Mutating a minibinder against a Mizuhopecten yessoensis protein

The target was the mitochondria-eating protein C-terminal domain-containing protein of Mizuhopecten yessoensis.

Target sequence: MRKMAKDKLTHKNPVSRDMTDPNQTQKLAAKYGELYENEWIDAMHKLYSEKGEREKIDLLSAILKFCYSECERIADSQLSQLELVCFCLQSSYKQQEKLPEGSEAIKRNLLDAQHGASNFTKMAVVDIAKASLVKEKHLKDKAMQILLFTESCIEICWSMVTRHPRIFLFWPDVSKEKKINFEMFQAYTRSGDTVEYGVWPAMLLYKDGPLLRKGTVQPVAR

Starting binder: GSSDIVESFEESPKDGSSSGSVRIRLKSGDEEVELTLDPGSTNISKEDLEKAKEILVDAIRKTSDPEERKYLLILLLIVVQYLQRS

Folding the sequences together gives this model.
Amino acid sequence: MRKMAKDKLTHKNPVSRDMTDPNQTQKLAAKYGELYENEWIDAMHKLYSEKGEREKIDLLSAILKFCYSECERIADSQLSQLELVCFCLQSSYKQQEKLPEGSEAIKRNLLDAQHGASNFTKMAVVDIAKASLVKEKHLKDKAMQILLFTESCIEICWSMVTRHPRIFLFWPDVSKEKKINFEMFQAYTRSGDTVEYGVWPAMLLYKDGPLLRKGTVQPVAR
Amino acid sequence: GSSDIVESFEESPKDGSSSGSVRIRLKSGDEEVELTLDPGSTNISKEDLEKAKEILVDAIRKTSDPEERKYLLILLLIVVQYLQRS
Repeated sequence: MRKMAKDKLTHKNPVSRDMTDPNQTQKLAAKYGELYENEWIDAMHKLYSEKGEREKIDLLSAILKFCYSECERIADSQLSQLELVCFCLQSSYKQQEKLPEGSEAIKRNLLDAQHGASNFTKMAVVDIAKASLVKEKHLKDKAMQILLFTESCIEICWSMVTRHPRIFLFWPDVSKEKKINFEMFQAYTRSGDTVEYGVWPAMLLYKDGPLLRKGTVQPVAR
Repeated sequence: GSSDIVESFEESPKDGSSSGSVRIRLKSGDEEVELTLDPGSTNISKEDLEKAKEILVDAIRKTSDPEERKYLLILLLIVVQYLQRS
């Protein structure tokens, strides 16, 4: 009985996997690809826009960007709260510019635990992020009309930000580079070599890291 | 350390949903708390979450096993996140 309880403790939840598992990274990249190939397309069909397709593309981009930023906020808040709890437990810790001895090990354990808990915290995070989204007047009504896309964005973004280093979404910045970087982006519906607007961000293993999935841009006509 | 018994189980999804439910059972002396966390769960008692938090914090303080500490931190993270939802 006790041996089995210890085995269950060490073999708990199969979703509590090593952060360096390449199969887990490939599965997340595949889910991100499906988000664009399936949920994004369904959302484009469900949305109505008198101004046309560009307005829908910009809205879906804004929703994904909000979900990523909100998941970052929630993850940062979670770490900050638990750092305080852990430091208060380890004696009369006082606020200092420099972390006390042993605090780097605690921080590393918290990062590992955040990743390990991510599938269990996911549904709470979806609820929190949806509550935050309804406070965004320009997003709230449309995001609720395309709930599958919105919730899928939150779930995938939560998986991205709970990895350390975090998976990074790289948005095209047309103000800085107008030439299409075909190593990072594919063309949407037109041919061309100059970016008119971004459609979908590229997925990187970490900031400035290797590409996991290409983004999409709309070239200038001609 | 504190004679706490910590159990967690993930039940498989039955209809292809993204995840099944998780049951967390904590015991400290005569106190026992059981939490069931599933998609759309709305019946999680705040009082039970607070009790679970106290038990987990105490267990984390008393353990000297790094792997047990990581597991207890995972459970604590889950409990704290559900408290924030409330």

All structures and binding effects described here were computed, not measured.

The first mutant was V57T/V80Q. In the binder, V57 on the first helix lay against target V85, and V80 on the second against target L82. The pair came out far ahead of the start in the prediction and became the reference. T57 stayed on target V85, while Q80 only grazed target Q81 and L82. The binder shifted, bringing its I60 onto target V85 and its R61 into a hydrogen bond with that residue's backbone. This reseating may explain the gain.

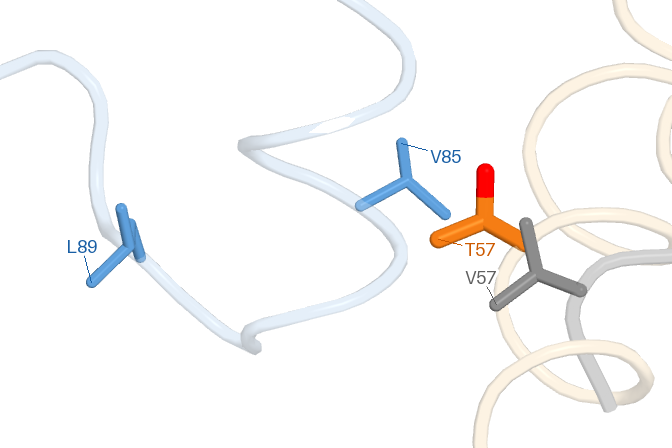
V57T beside target V85 and L89, with the old side chain gray, the new one orange and the target blue. These views use one predicted model apiece and draw its polar contacts as dashes; some don't hold up in repeat predictions, and the text doesn't count them.

L77M changed a second-helix leucine nestled among target Q78, L82, A113, Q114 and A117. The prediction put it ahead, and it was kept. As the binder moved, M77 traded target A117 for L110 and made a backbone hydrogen bond to target Q78. A longer, flexible hydrophobic side chain probably fitted this hollow better.

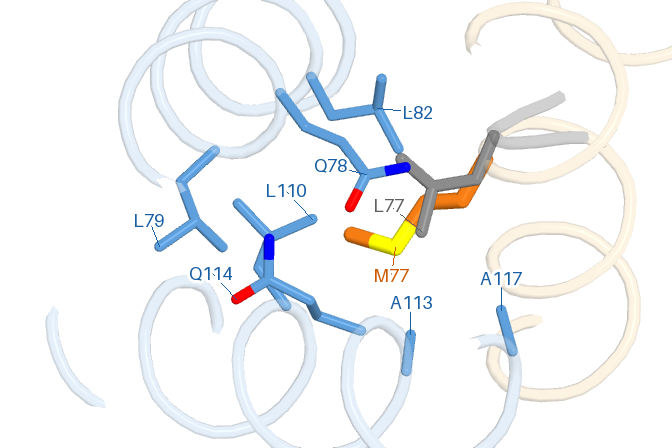
L77M among target Q78, L82, L110, A113, Q114 and A117.

In S18N/Q81I, the binder's loop residue S18 had no lasting contact, while its Q81 hydrogen-bonded to target Q78 and touched T121, A124, V125 and I128. This mutant came out ahead in the prediction and was carried forward. N18 made no stable contact either. I81 lay against target Q78, T121, A124 and V125, and in the shifted pose binder Q80 took over the bond to Q78. Isoleucine plausibly suited this largely nonpolar patch, though it was not tested alone.

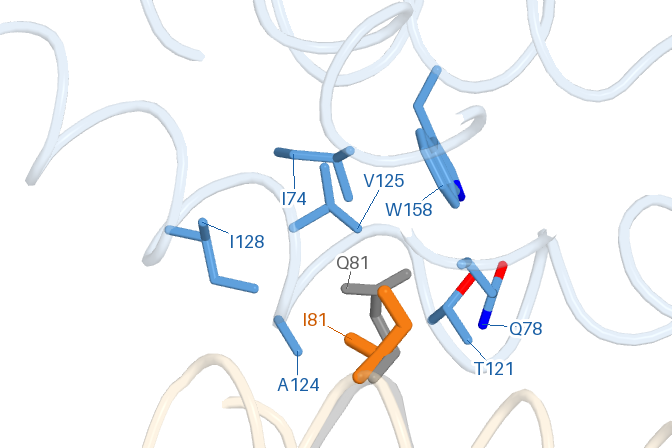
Q81I with target Q78, T121, A124, V125 and I128.

Next came G20I/R69F/Y71F. G20, on the binder's second strand, had no regular partner; on the second helix, R69 brushed target N109 and Y71 touched target L9 and V15. Predicted to be ahead, the triple mutant became the reference. I20 reached target N119 and F120, F69 covered C86 and N109, and F71 moved to P14. Extra buried hydrophobic surface was the likely benefit, but the credit could not be divided.

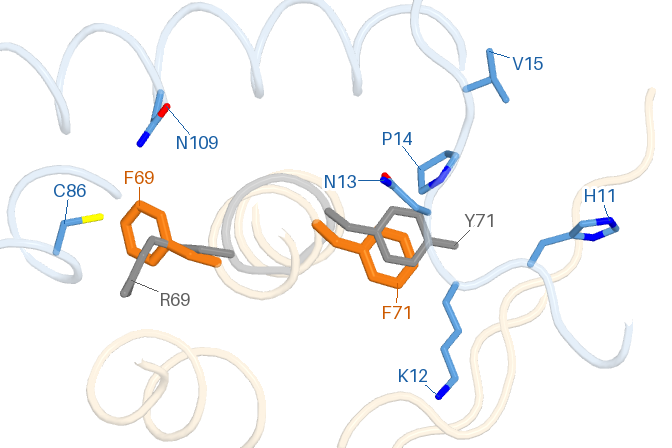
Y71F and R69F near target P14, V15, C86 and N109.

E7R/L73F paired a first-strand glutamate that lay off the interface with a second-helix leucine touching target N109, L110 and A113. It fell behind in the prediction. R7 found no partner, and F73 met target C86 and L110. The binder shifted, and its F69 lost target C86 while its I60 and R61 lost V85. The ring may have been too bulky here.

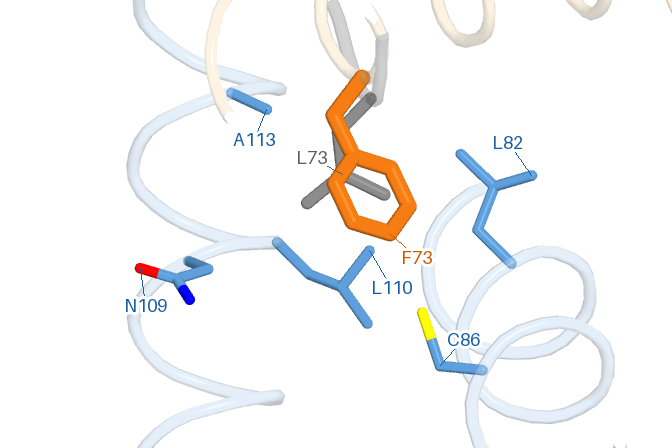
L73F with target L82, C86, N109, L110 and A113.

I5V/L75A shortened a loop residue and a second-helix residue, neither in sustained contact with the target. The prediction was essentially unchanged, and the reference stood. The smaller side chains stayed off the interface too, which probably explains the indifference.

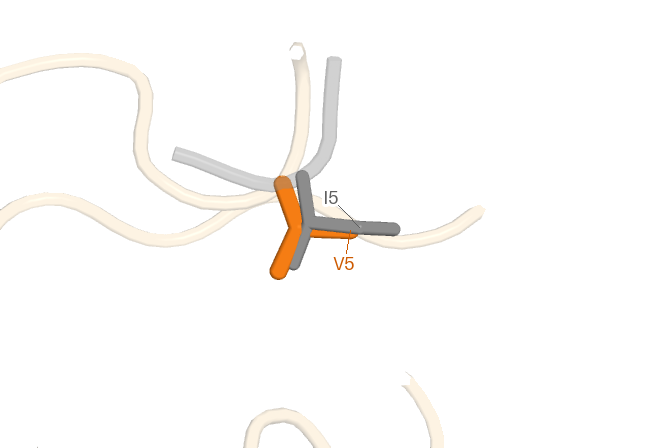
I5V, with no target residue near enough to draw.

E7F/P39V combined the noncontacting E7 with a loop proline resting on target M123. This one came out behind in the prediction. F7 made no steady contact and V39 still touched M123, but the binder moved, taking its I20 off target N119 and F120. Losing the proline's rigidity might have contributed, although the contacts gave no clear cause.

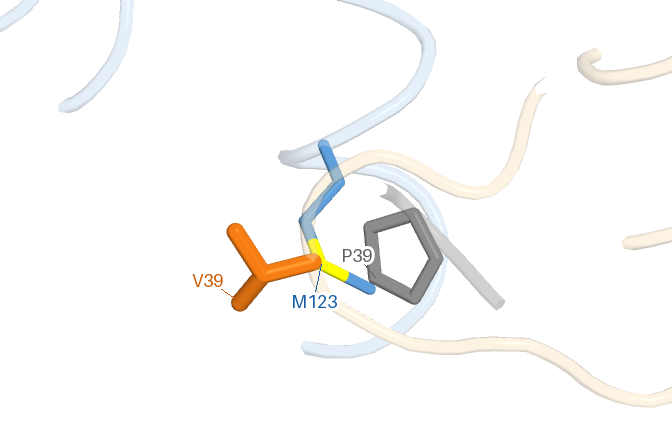
P39V beside target M123.

L73N/M77D replaced neighbors on the binder's second helix that together covered target Q78, L82, N109, L110, A113 and Q114. The prediction left it far behind. No reliable bound arrangement emerged, so there were no new contacts to read. Burying an amide and a carboxylate against this largely hydrophobic surface would presumably cost hydration with little in return.

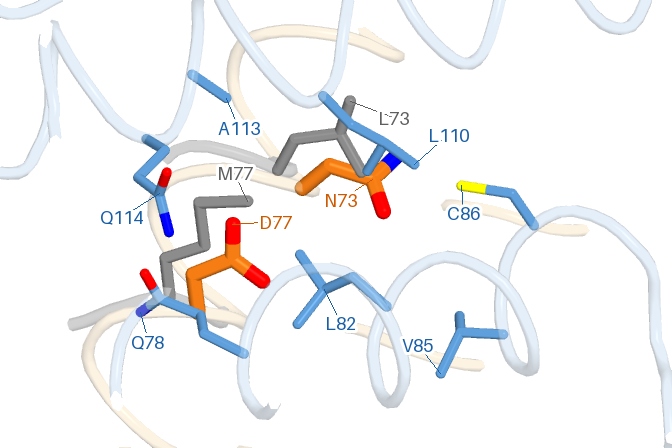
M77D and L73N laid onto the reference pose, near target Q78, L82, L110, A113 and Q114.

E7L/R85V changed E7 along with the second helix's R85, which lay along target A124 and I128 and formed a salt bridge with D127. The mutant trailed in the prediction. L7 skimmed target L9, V85 of the binder kept A124 and I128, and the pose shifted. The missing salt bridge was a likely cost. However, every mutant lacking E7 had lost ground, so a role for that glutamate could not be excluded.

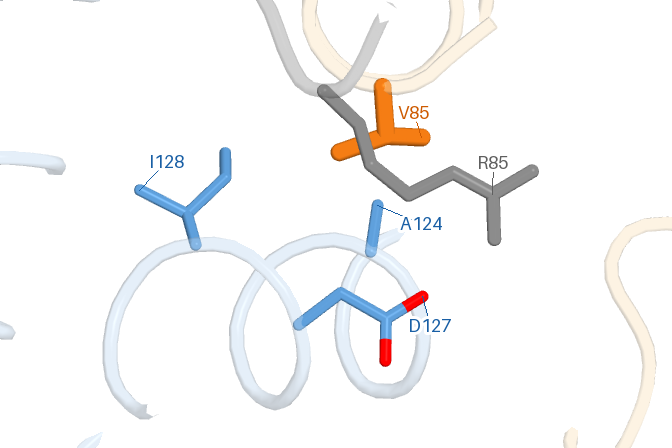
R85V with target A124, D127 and I128.

I81F altered only the binder isoleucine seated against target Q78, T121, A124 and V125. It came out behind in the prediction. The ring left A124 and reached target I74 and W158, but binder M77 lost target L110 and its backbone bond to Q78. The extra reach apparently disturbed a well-fitted neighbor.

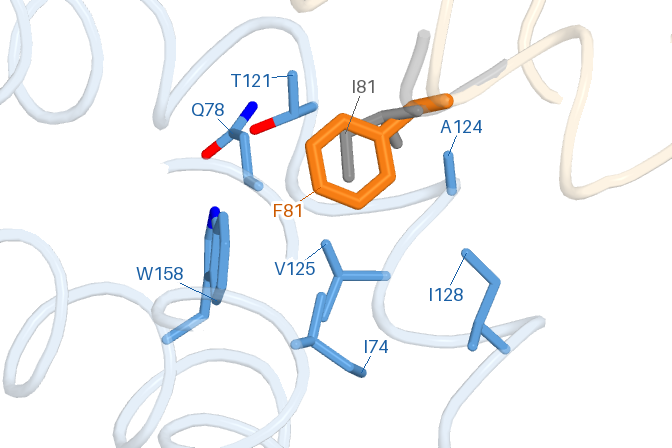
I81F among target I74, Q78, T121, A124, V125 and W158.

F71Q removed the binder ring that touched target P14. The prediction placed it level with the reference, which was retained. Q71 had no persistent partner, suggesting that this contact was worth little and that position 71 had not driven the earlier triple mutant's gain.

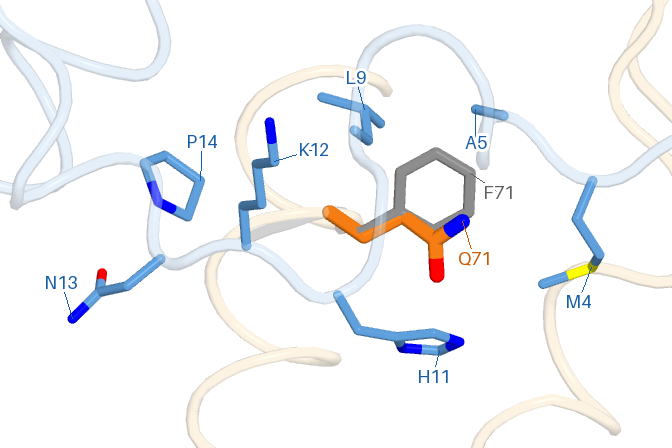
F71Q near target L9, N13 and P14.

In V22H/P39F/R61W, binder V22 on the second strand had touched target F120, P39 had touched M123, and R61 had lain against C88 while bonding to the V85 backbone. The combination finished behind in the prediction. H22 added target P14, F39 moved to N119 and F120, and W61 spread over C88, Y93 and Q95, with a backbone bond to K98. Yet the arginine's bond was gone, and binder F9 and E11 left target F120. The larger residues seemed to displace useful contacts.

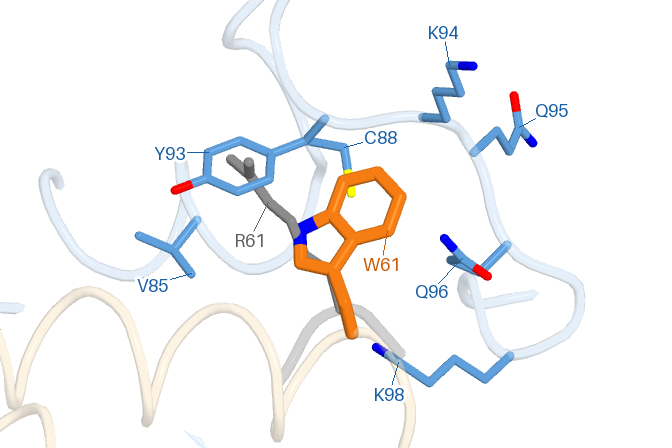
R61W with target V85, C88, Y93, Q95 and K98.

I60L/R85E changed the first-helix isoleucine on target V85 and the arginine paired with target D127. The prediction put it behind. L60 only glanced off target L89, and binder T57 and R61 lost their hold on target V85. E85 placed a negative charge next to D127. Repulsion and a loosened first helix could both have contributed.

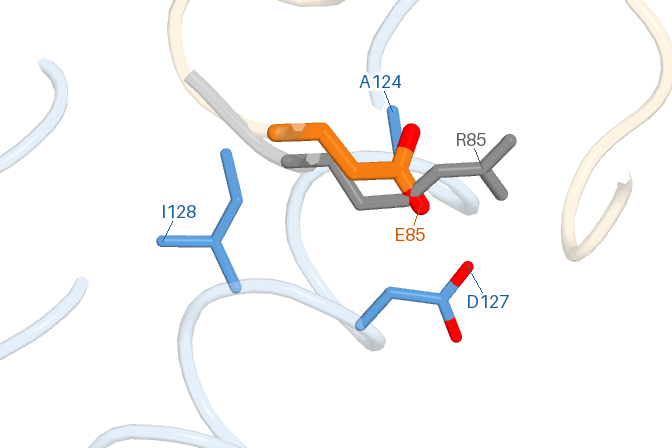
R85E beside target A124, D127 and I128.

Q80V restored the binder's original valine where glutamine lay against target Q81. It drew level in the prediction and was not adopted. V80 kept the same partner, so glutamine appeared dispensable here. That hinted that V57T had mattered more in the first mutant, though the background had since changed.

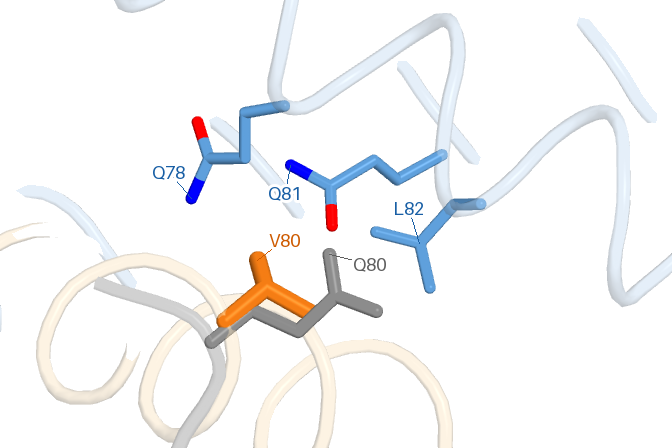
Q80V with target Q78, Q81 and L82.

S19A/S21I changed a binder loop serine that grazed target M123 and a second-strand serine with no regular contact. It came out ahead in the prediction and became the reference. A19 settled against M123, plausibly a better match for that nonpolar side chain. I21 stayed off the target, but might have stabilized the strand, as β-branched residues often do.

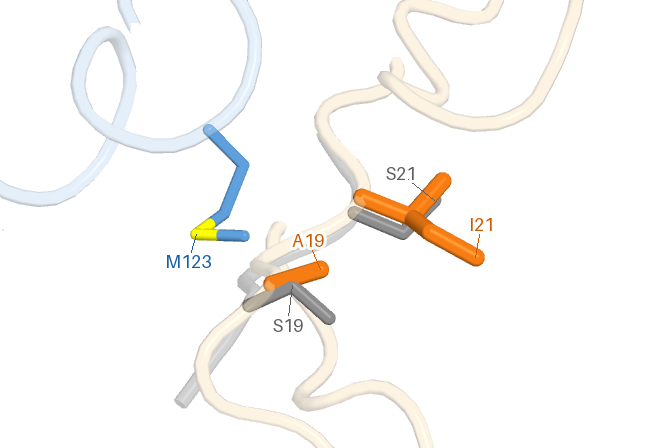
S19A and S21I near target M123.

That mutant was the best overall, far ahead of the start in the prediction and with a confidently modelled interface. It carried S18N/S19A/G20I/S21I/V57T/R69F/Y71F/L77M/V80Q/Q81I.

Final binder: GSSDIVESFEESPKDGSNAIIVRIRLKSGDEEVELTLDPGSTNISKEDLEKAKEILTDAIRKTSDPEEFKFLLILLMIVQIYLQRS

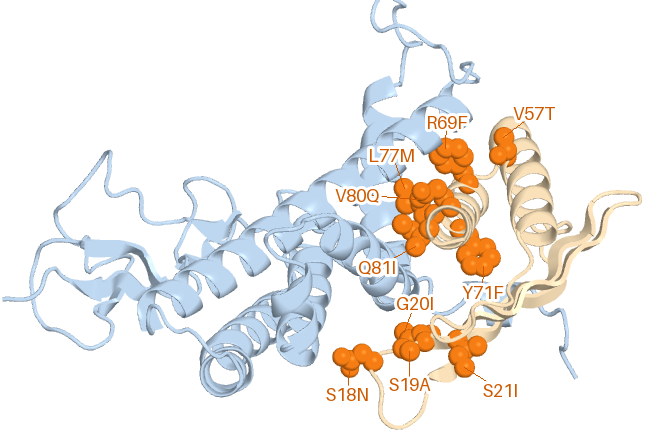
The final complex, with the target pale blue, the binder pale orange and the side chains that differ from the start as orange spheres.

For this target, the predictions favored a second helix with well-fitted, nonaromatic hydrophobic side chains at its center: L73 against target L110 and A113, M77 among Q78, L82 and Q114, and I81 against T121, A124 and V125. At the helix's end they favored a positive R85 facing target D127. The best designs also held target V85 with binder T57, I60 and the hydrogen-bonding R61, covered C86 with F69, and set nonpolar A19, I20, V22 and P39 around target F120 and M123. Most of these preferences came from combined mutations and remain inferences.

Binder positions 5, 71, 75 and 80 tolerated the changes tried. The predictions argued against polar or charged residues at 73 and 77 together, an aromatic ring at 81 and probably 73, an acid facing target D127, and bulk that added outlying contacts at the expense of central ones.